The target is a DUF5753 domain-containing protein from Streptomyces.

Target sequence: MSTASMIAVEQAVPWPAVQRVERAAVRIDTVQVCLPPPAMCLPDFRSWAAHRMNRTPPAGRVYEVPEAVVHWYAPVSVLKRGCLAPGTDADRYMIAGQLRFMLWQIRRERLVFHLVPEPTADAGHLDGLTAYYEAGDADPLLVYDRLHEVTAVSPAYRTTAAGAFTEFERAALPDFTGAVMLRSHLNSVSPE

Starting minibinder sequence: MRRRRKRYTKEDIEKIIKKIRKILKKLNKKFKNDEGEMDIVKEFAKVLNKAVDKAKYNSGKNEKSINRFFRYLKAFLEVLEFYYDL

The two are predicted to dock like this:
Amino acid sequence: MSTASMIAVEQAVPWPAVQRVERAAVRIDTVQVCLPPPAMCLPDFRSWAAHRMNRTPPAGRVYEVPEAVVHWYAPVSVLKRGCLAPGTDADRYMIAGQLRFMLWQIRRERLVFHLVPEPTADAGHLDGLTAYYEAGDADPLLVYDRLHEVTAVSPAYRTTAAGAFTEFERAALPDFTGAVMLRSHLNSVSPE
Amino acid sequence: MRRRRKRYTKEDIEKIIKKIRKILKKLNKKFKNDEGEMDIVKEFAKVLNKAVDKAKYNSGKNEKSINRFFRYLKAFLEVLEFYYDL
């Protein structure tokens, strides 16, 4: 058996367990390069986005705004390609509603949008990487939250995944840039 | 089989800084009488100046720091172009 064939198996996390960790967290860090943070997705947006991505809508995933502060790391391209970029005029209404909600959560200090430089090609497939921090616990729960499913980060990858957030925090542009970009994008996509 | 990553030079950095400063100059003129927008433009200018000063202090002594700084500046430029619809 070669060491190169040691393959991490991602185990699905049941929706009640996802809800439990979201409720218990005081901080949620997430890398999302095609979606807004799933914890900040409105129910209608979740269903619409899953359909647009040709995926099963996240049935059984209860919508509840977390008490945690959500730290969202993404390059500016998240607004240009993905579920926050309109393909049709009808998309603009759904996207505008989602953007208004996120801007409201920024004003409530429940969401911080960190703009980071575009990752280099094949940057370890970080999309969806999410860490839940409970109060007084330095050891976060690490998952891939891809909206339609949540899977646990394998033990073999845990140290690498934790290090990725340290690098994103170091590389991020100042916090005001995320809020400015969401406001600008809302103005651009809003129907007249 | 492994392909080399794009390497950026000090000339690439100087060129992109010049482009960013040109855009900021245009925005200063455009928003001269708009106090709210001018405050935002000033914050972008502060961010750029701090980043440039930090890079000069460190002297850019290795290729990793040059590439990281260029990629930071590229992200900065993309934010400005997107925010101001350039």

The structures and changes in binding described here are all computed predictions, not measurements.

## Trial 1: p.Phe44Lys

Phe44, on the binder's second helix, rests against target Phe176. The p.Phe44Lys variant should bind far less tightly than the starting design. No reliable binding mode emerges, probably because a charged group is costly to bury against this nonpolar surface.

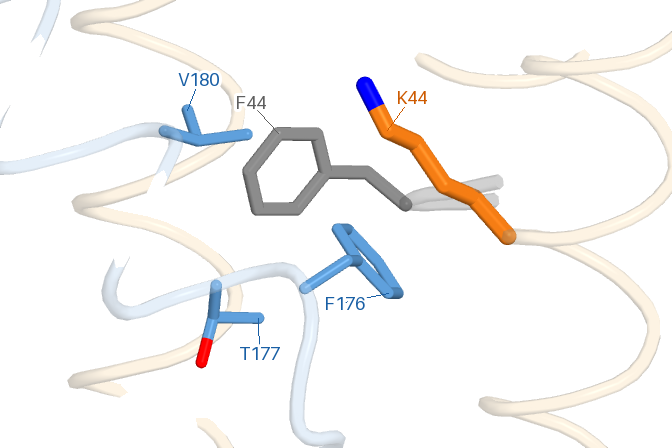
The p.Phe44Lys mutation, with the old side chain gray, the new one orange, and target Phe176, Thr177 and Val180 blue. Dashes in these pictures mark polar contacts in a single prediction; some don't hold up in repeat predictions, and the text doesn't count them.

## Trial 2: p.Phe44Trp

The same phenylalanine, beside target Phe176, now becomes a larger aromatic residue. Applied to the starting design, p.Phe44Trp is predicted to be highly beneficial, and the variant becomes the best design so far.

Trp44 lies against target Thr177, Val180 and Met181, and the binder shifts. Its Glu37 gains a hydrogen bond to target Ser184 and contact with Asn187, while its Ile40 reaches target Arg183. Binder Glu43 leaves target Phe176, binder Val47 leaves target Pro174, and binder Arg68 moves away from the like charge of target Arg170. The broad indole probably covers the target helix better, though the rearrangement may also contribute.

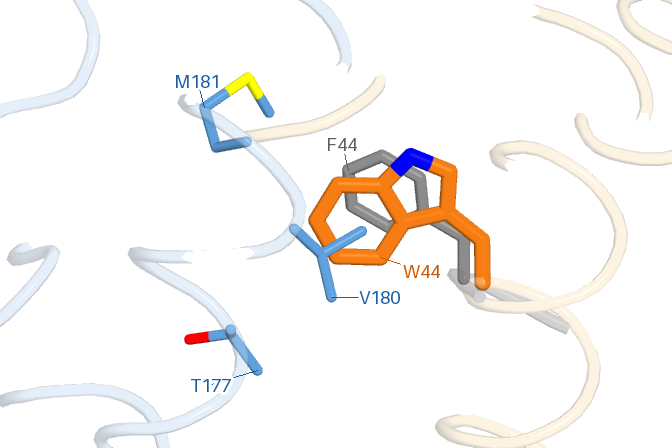
The p.Phe44Trp mutation beside target Thr177, Val180 and Met181, with the old binder superimposed on the new pose.

## Trial 3: p.Val47Phe

With Trp44 carried forward, binder Val47, a turn further along, touches target Phe176. Relative to the best design so far, p.Val47Phe greatly weakens the predicted association. The ring contacts target Pro174 as well as Phe176, but binder Glu43 loses target Val180. The added bulk may keep the helix from seating properly.

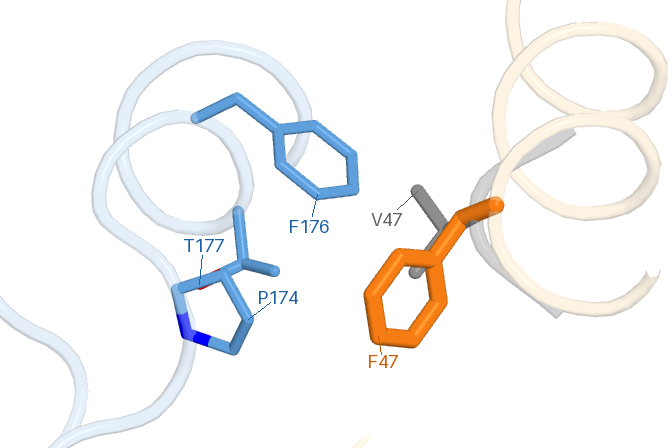
The p.Val47Phe mutation with target Pro174, Phe176 and Thr177.

## Trial 4: p.Tyr83Phe

Tyr83, on the binder's third helix, contacts target Val76, Leu79, Lys80, Met181 and His185, with a hydrogen bond to His185 and a backbone hydrogen bond to Lys80. For p.Tyr83Phe, the computed verdict is unfavorable.

Phe83 settles on target Val180, Met181 and Ser184. The binder shifts, giving up the contacts gained by its Glu37 and Ile40 and returning its Glu43, Val47 and Arg68 to their starting partners. The hydroxyl, the only group removed, apparently helps stabilize the interface.

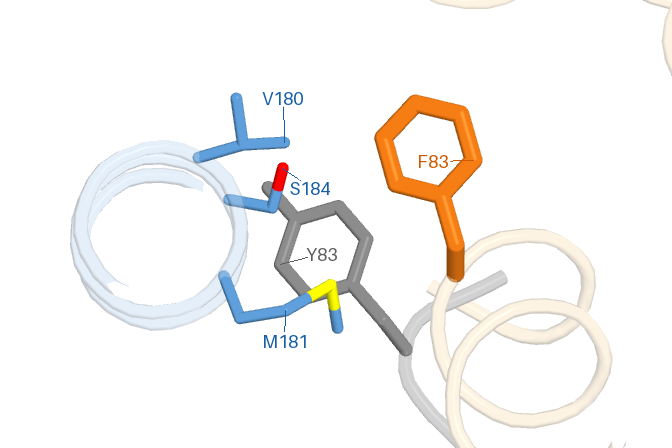
The p.Tyr83Phe mutation beside target Val180, Met181 and Ser184, with the old binder superimposed on the new pose.

## Trial 5: p.Val79Lys

Val79, also on the binder's third helix, sits against target Val76 and Leu173. Once p.Val79Lys is introduced, the modelled interaction weakens sharply. The binder cannot be placed with confidence, likely because these hydrocarbon neighbors offer nothing to compensate a buried charge.

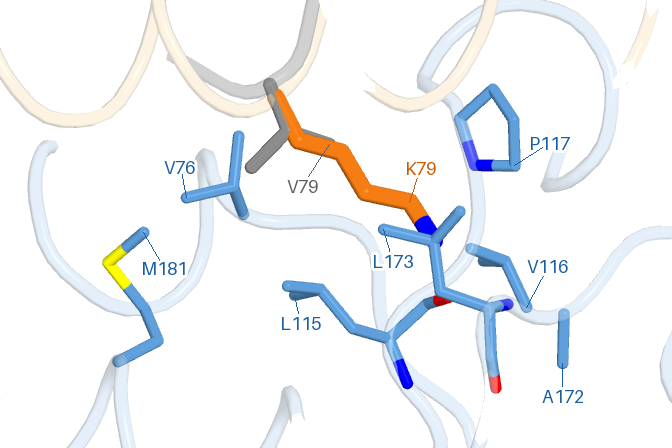
The p.Val79Lys variant overlaid on the earlier pose, near target Val76, Leu173 and Met181.

## Trial 6: p.Phe76Glu

Binder Phe76 only grazes target Leu173. The p.Phe76Glu variant should bind much less tightly than the best design so far. No convincing complex results, which so slight a contact does not explain. The ring may support the binder's own fold, or a carboxylate may be unwelcome beside the leucine.

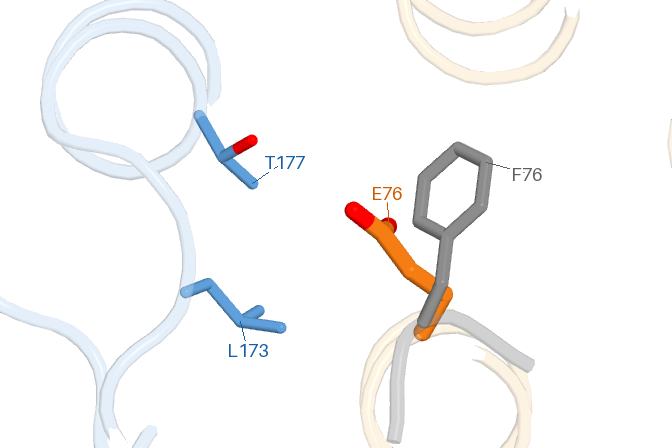
The p.Phe76Glu mutation with target Leu173 and Thr177.

## Trial 7: p.Ala75Ser

The adjacent binder residue, Ala75, brushes target Pro117 and Leu173. Here p.Ala75Ser is predicted to be roughly neutral, and alanine stays. Serine makes the same light contacts, suggesting room for a small hydroxyl but no reward for it.

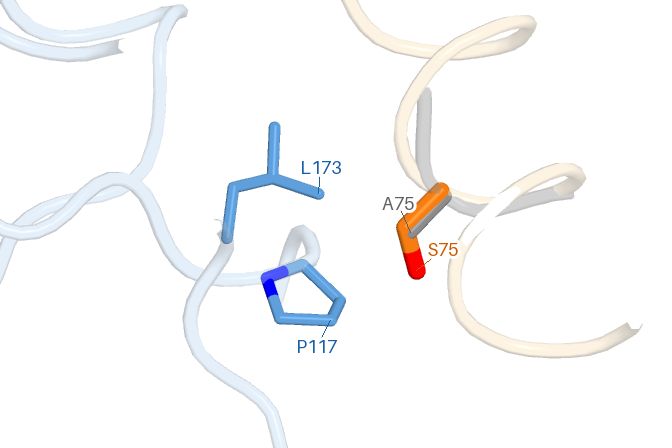
The p.Ala75Ser mutation with target Pro117 and Leu173.

## Trial 8: p.Glu43His

Glu43, on the binder's second helix, leans on target Val180 and forms a salt bridge with Arg183. Relative to the best design so far, p.Glu43His greatly weakens the computed association. The binder's position becomes uncertain. Histidine cannot reproduce the salt bridge, but it also replaces a flexible chain with a ring, and this trial cannot separate charge from shape.

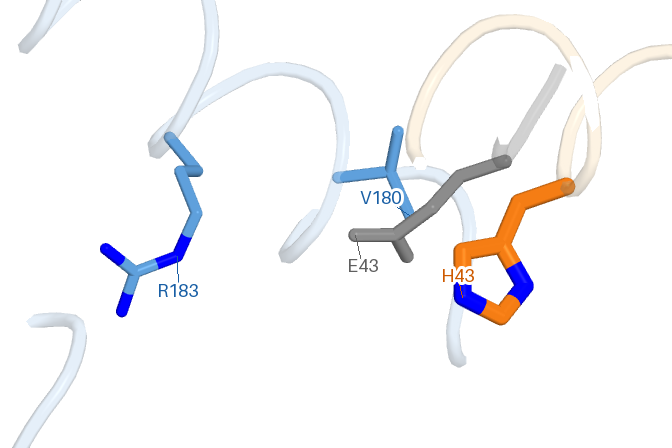
The p.Glu43His mutation with target Val180 and Arg183.

## Trial 9: p.Glu43Tyr

Tyrosine next replaces the glutamate that meets target Val180 and Arg183. The predicted verdict on p.Glu43Tyr is strongly unfavorable. Again no dependable arrangement appears, perhaps because a rigid ring fits poorly next to binder Trp44.

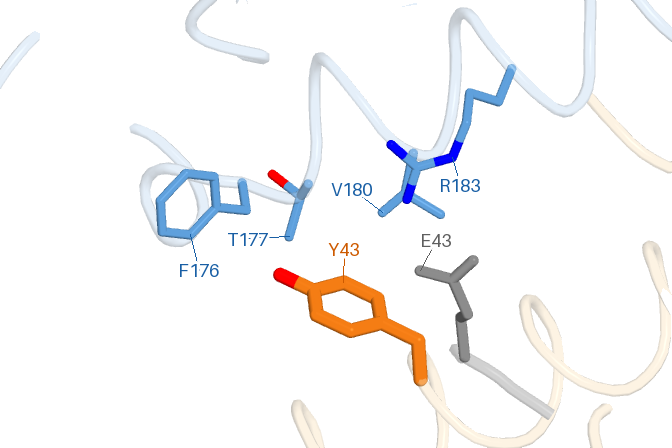
The p.Glu43Tyr mutation with target Phe176, Thr177, Val180 and Arg183.

## Trial 10: p.Tyr83His

Binder Tyr83 lies among target Val76, Leu79, Lys80 and Met181 and hydrogen-bonds to His185. With p.Tyr83His in place, the interaction is expected to weaken severely. No clear binding mode remains. The smaller, more polar imidazole probably matches neither tyrosine's reach nor its nonpolar surface.

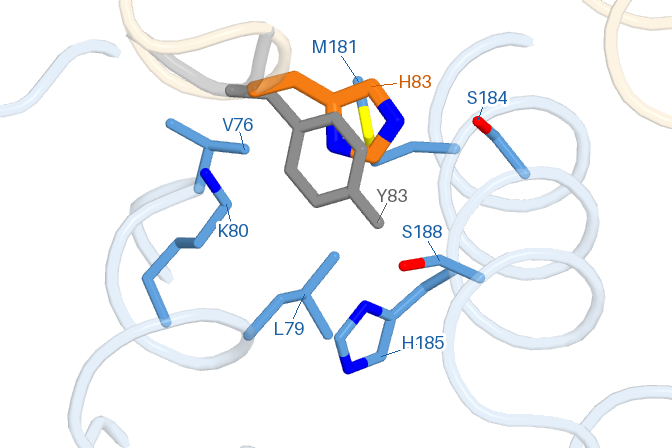
The p.Tyr83His variant overlaid on the earlier pose, near target Val76, Leu79, Lys80, Met181 and His185.

## Trial 11: p.Val79Met

Methionine replaces the binder valine that touches target Val76 and Leu173. The p.Val79Met variant should bind about as well as the best design so far, and is not carried forward. Met79 keeps both contacts and adds target Met181. Set beside the lysine result, this suggests that nonpolar character matters more here than length.

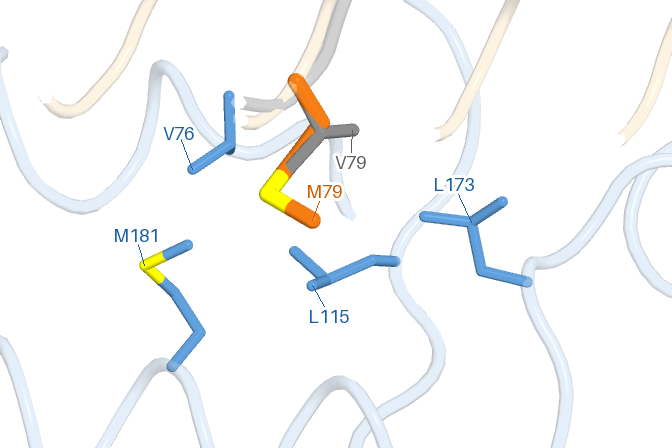
The p.Val79Met mutation with target Val76, Leu115, Leu173 and Met181.

## Trial 12: p.Tyr83Asp

Aspartate replaces binder Tyr83, whose partners include target Leu79, Met181 and His185. Applied to this binder, p.Tyr83Asp is predicted to be highly detrimental. The complex is left poorly defined, plausibly because a short, strongly hydrated carboxylate cannot replace aromatic packing.

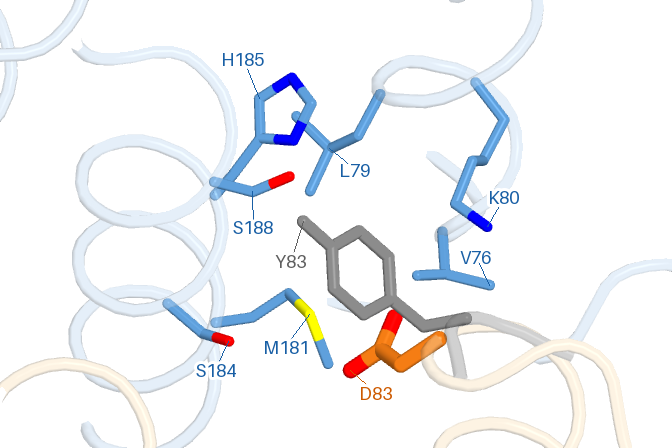
The p.Tyr83Asp variant overlaid on the earlier pose, near target Val76, Leu79, Lys80, Met181 and His185.

## Trial 13: p.Glu43Phe

Binder Glu43, in contact with target Val180 and Arg183, becomes phenylalanine. Compared with the best design so far, p.Glu43Phe weakens the modelled association by a wide margin. It yields no trustworthy placement. Rings of differing polarity fare alike here, so their shared rigidity may be at fault.

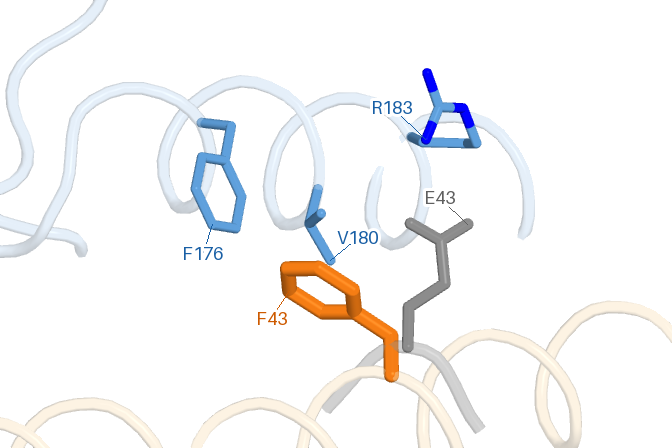
The p.Glu43Phe mutation with target Phe176, Val180 and Arg183.

## Trial 14: p.Ala75Glu

Binder Ala75 makes only glancing contact with target Pro117 and Leu173. For p.Ala75Glu, the computed verdict is unfavorable. The binder adopts a different pose, in which Glu75 touches target Val76 and Pro117 and hydrogen-bonds to the backbone of target Val76 and Glu118. Repulsion from the nearby Glu118 carboxylate, together with the repositioning, may outweigh those bonds.

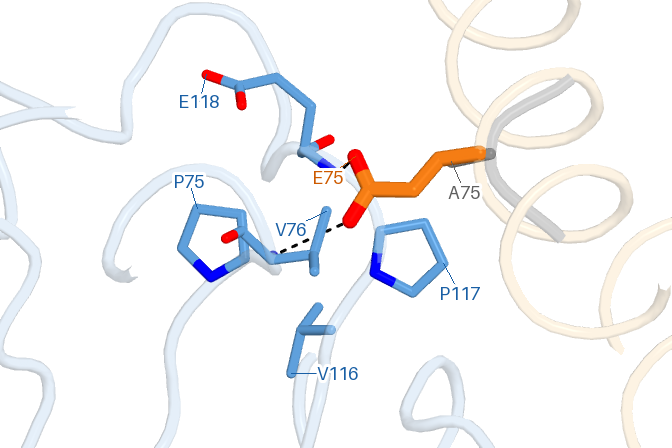
The p.Ala75Glu mutation beside target Val76, Pro117 and Glu118, with the old binder superimposed on the new pose.

## Trial 15: p.Ile40His

Ile40, on the binder's second helix, rests on target Arg183 and Ser184. Once p.Ile40His is introduced, the predicted interaction weakens drastically. No reliable contacts can be assigned. An aliphatic side chain may suit the hydrocarbon portions of these polar residues better than an imidazole does.

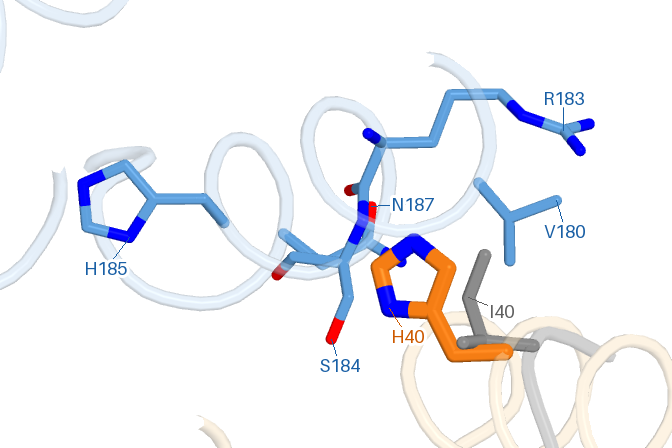
The p.Ile40His variant overlaid on the earlier pose, near target Val180, Arg183 and Ser184.

## Trial 16: p.Gly36Leu

Binder Gly36, earlier in that helix, just reaches target Asn187. The p.Gly36Leu variant should bind far less tightly than the best design so far. Its placement is unresolved, so contacts give no explanation, though leucine may crowd a close approach that glycine permits.

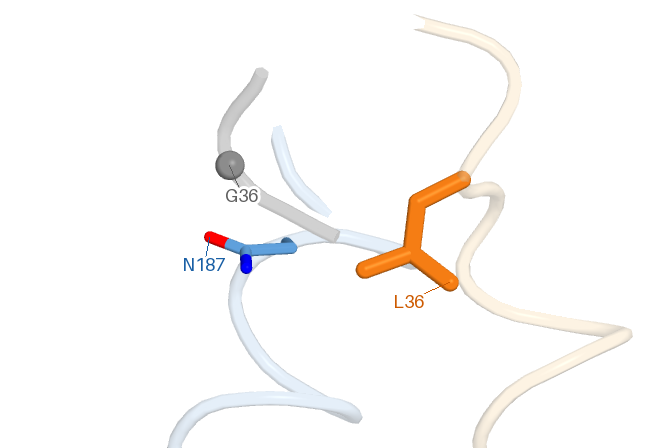
The p.Gly36Leu variant overlaid on the earlier pose, near target Asn187.

## Trial 17: p.Glu43Arg

Arginine reverses the charge of binder Glu43, which touches target Val180 and pairs with Arg183. In this binder, p.Glu43Arg is predicted to be beneficial, and the mutation is kept.

The pose shifts, bringing both Arg43 and Trp44 onto target Phe176. Binder Val47 regains target Pro174, and binder Arg68 forms a salt bridge with target Glu167. Binder Glu37 loses target Ser184 and Asn187, and binder Ile40 loses target Arg183. The old salt bridge thus appears dispensable. Arginine's long, flexible chain can probably lie along Phe176 in a way the rings cannot.

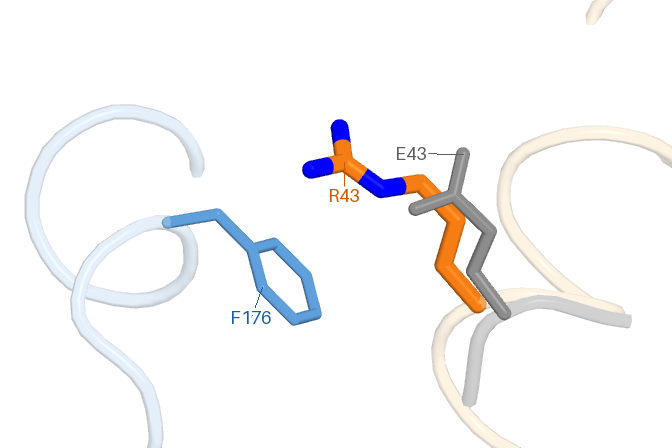
The p.Glu43Arg mutation beside target Phe176, with the old binder superimposed on the new pose.

## The resulting design

The best design overall is p.Glu43Arg/p.Phe44Trp, which has a confidently modelled interface and is predicted to bind far better than the starting design.

Final sequence: MRRRRKRYTKEDIEKIIKKIRKILKKLNKKFKNDEGEMDIVKRWAKVLNKAVDKAKYNSGKNEKSINRFFRYLKAFLEVLEFYYDL

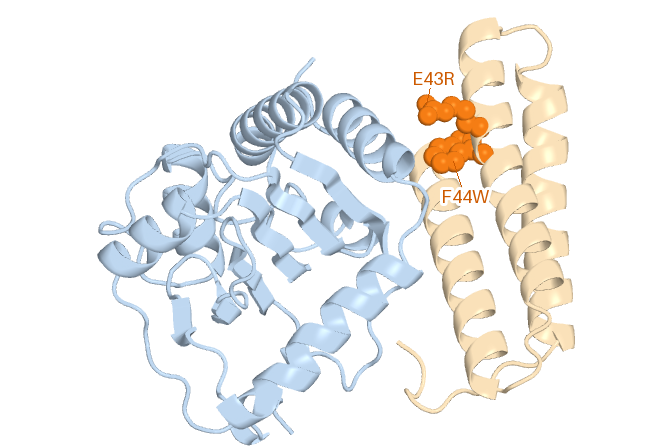
The final complex, with the target pale blue, the binder pale orange and the p.Glu43Arg/p.Phe44Trp side chains as orange spheres.

The predictions favor a binder that covers the target's nonpolar surface with two helices. On the binder's second helix, they favor tryptophan at 44 against target Phe176, Thr177 and Val180, flexible arginine at 43 against Phe176, and compact valine at 47 against Pro174 and Phe176.

On the third helix, they favor a small residue at 75 beside target Pro117, phenylalanine retained at 76, valine or methionine at 79 against target Val76 and Met181, and tyrosine at 83. That tyrosine ends up on target Val180, Met181 and Ser184 without its earlier hydrogen bonds, so the basis of its advantage remains uncertain. Binder Tyr72 and Phe82 add aromatic packing, and binder Arg4 and Arg68 pair with target Asp122 and Glu167 respectively, although no trial tests these positions.

The predictions disfavor lysine at binder positions 44 and 79, acidic residues at 75, 76 and 83, aromatic rings at 43 and 47, histidine at 40 and 83, phenylalanine at 83, and leucine at 36.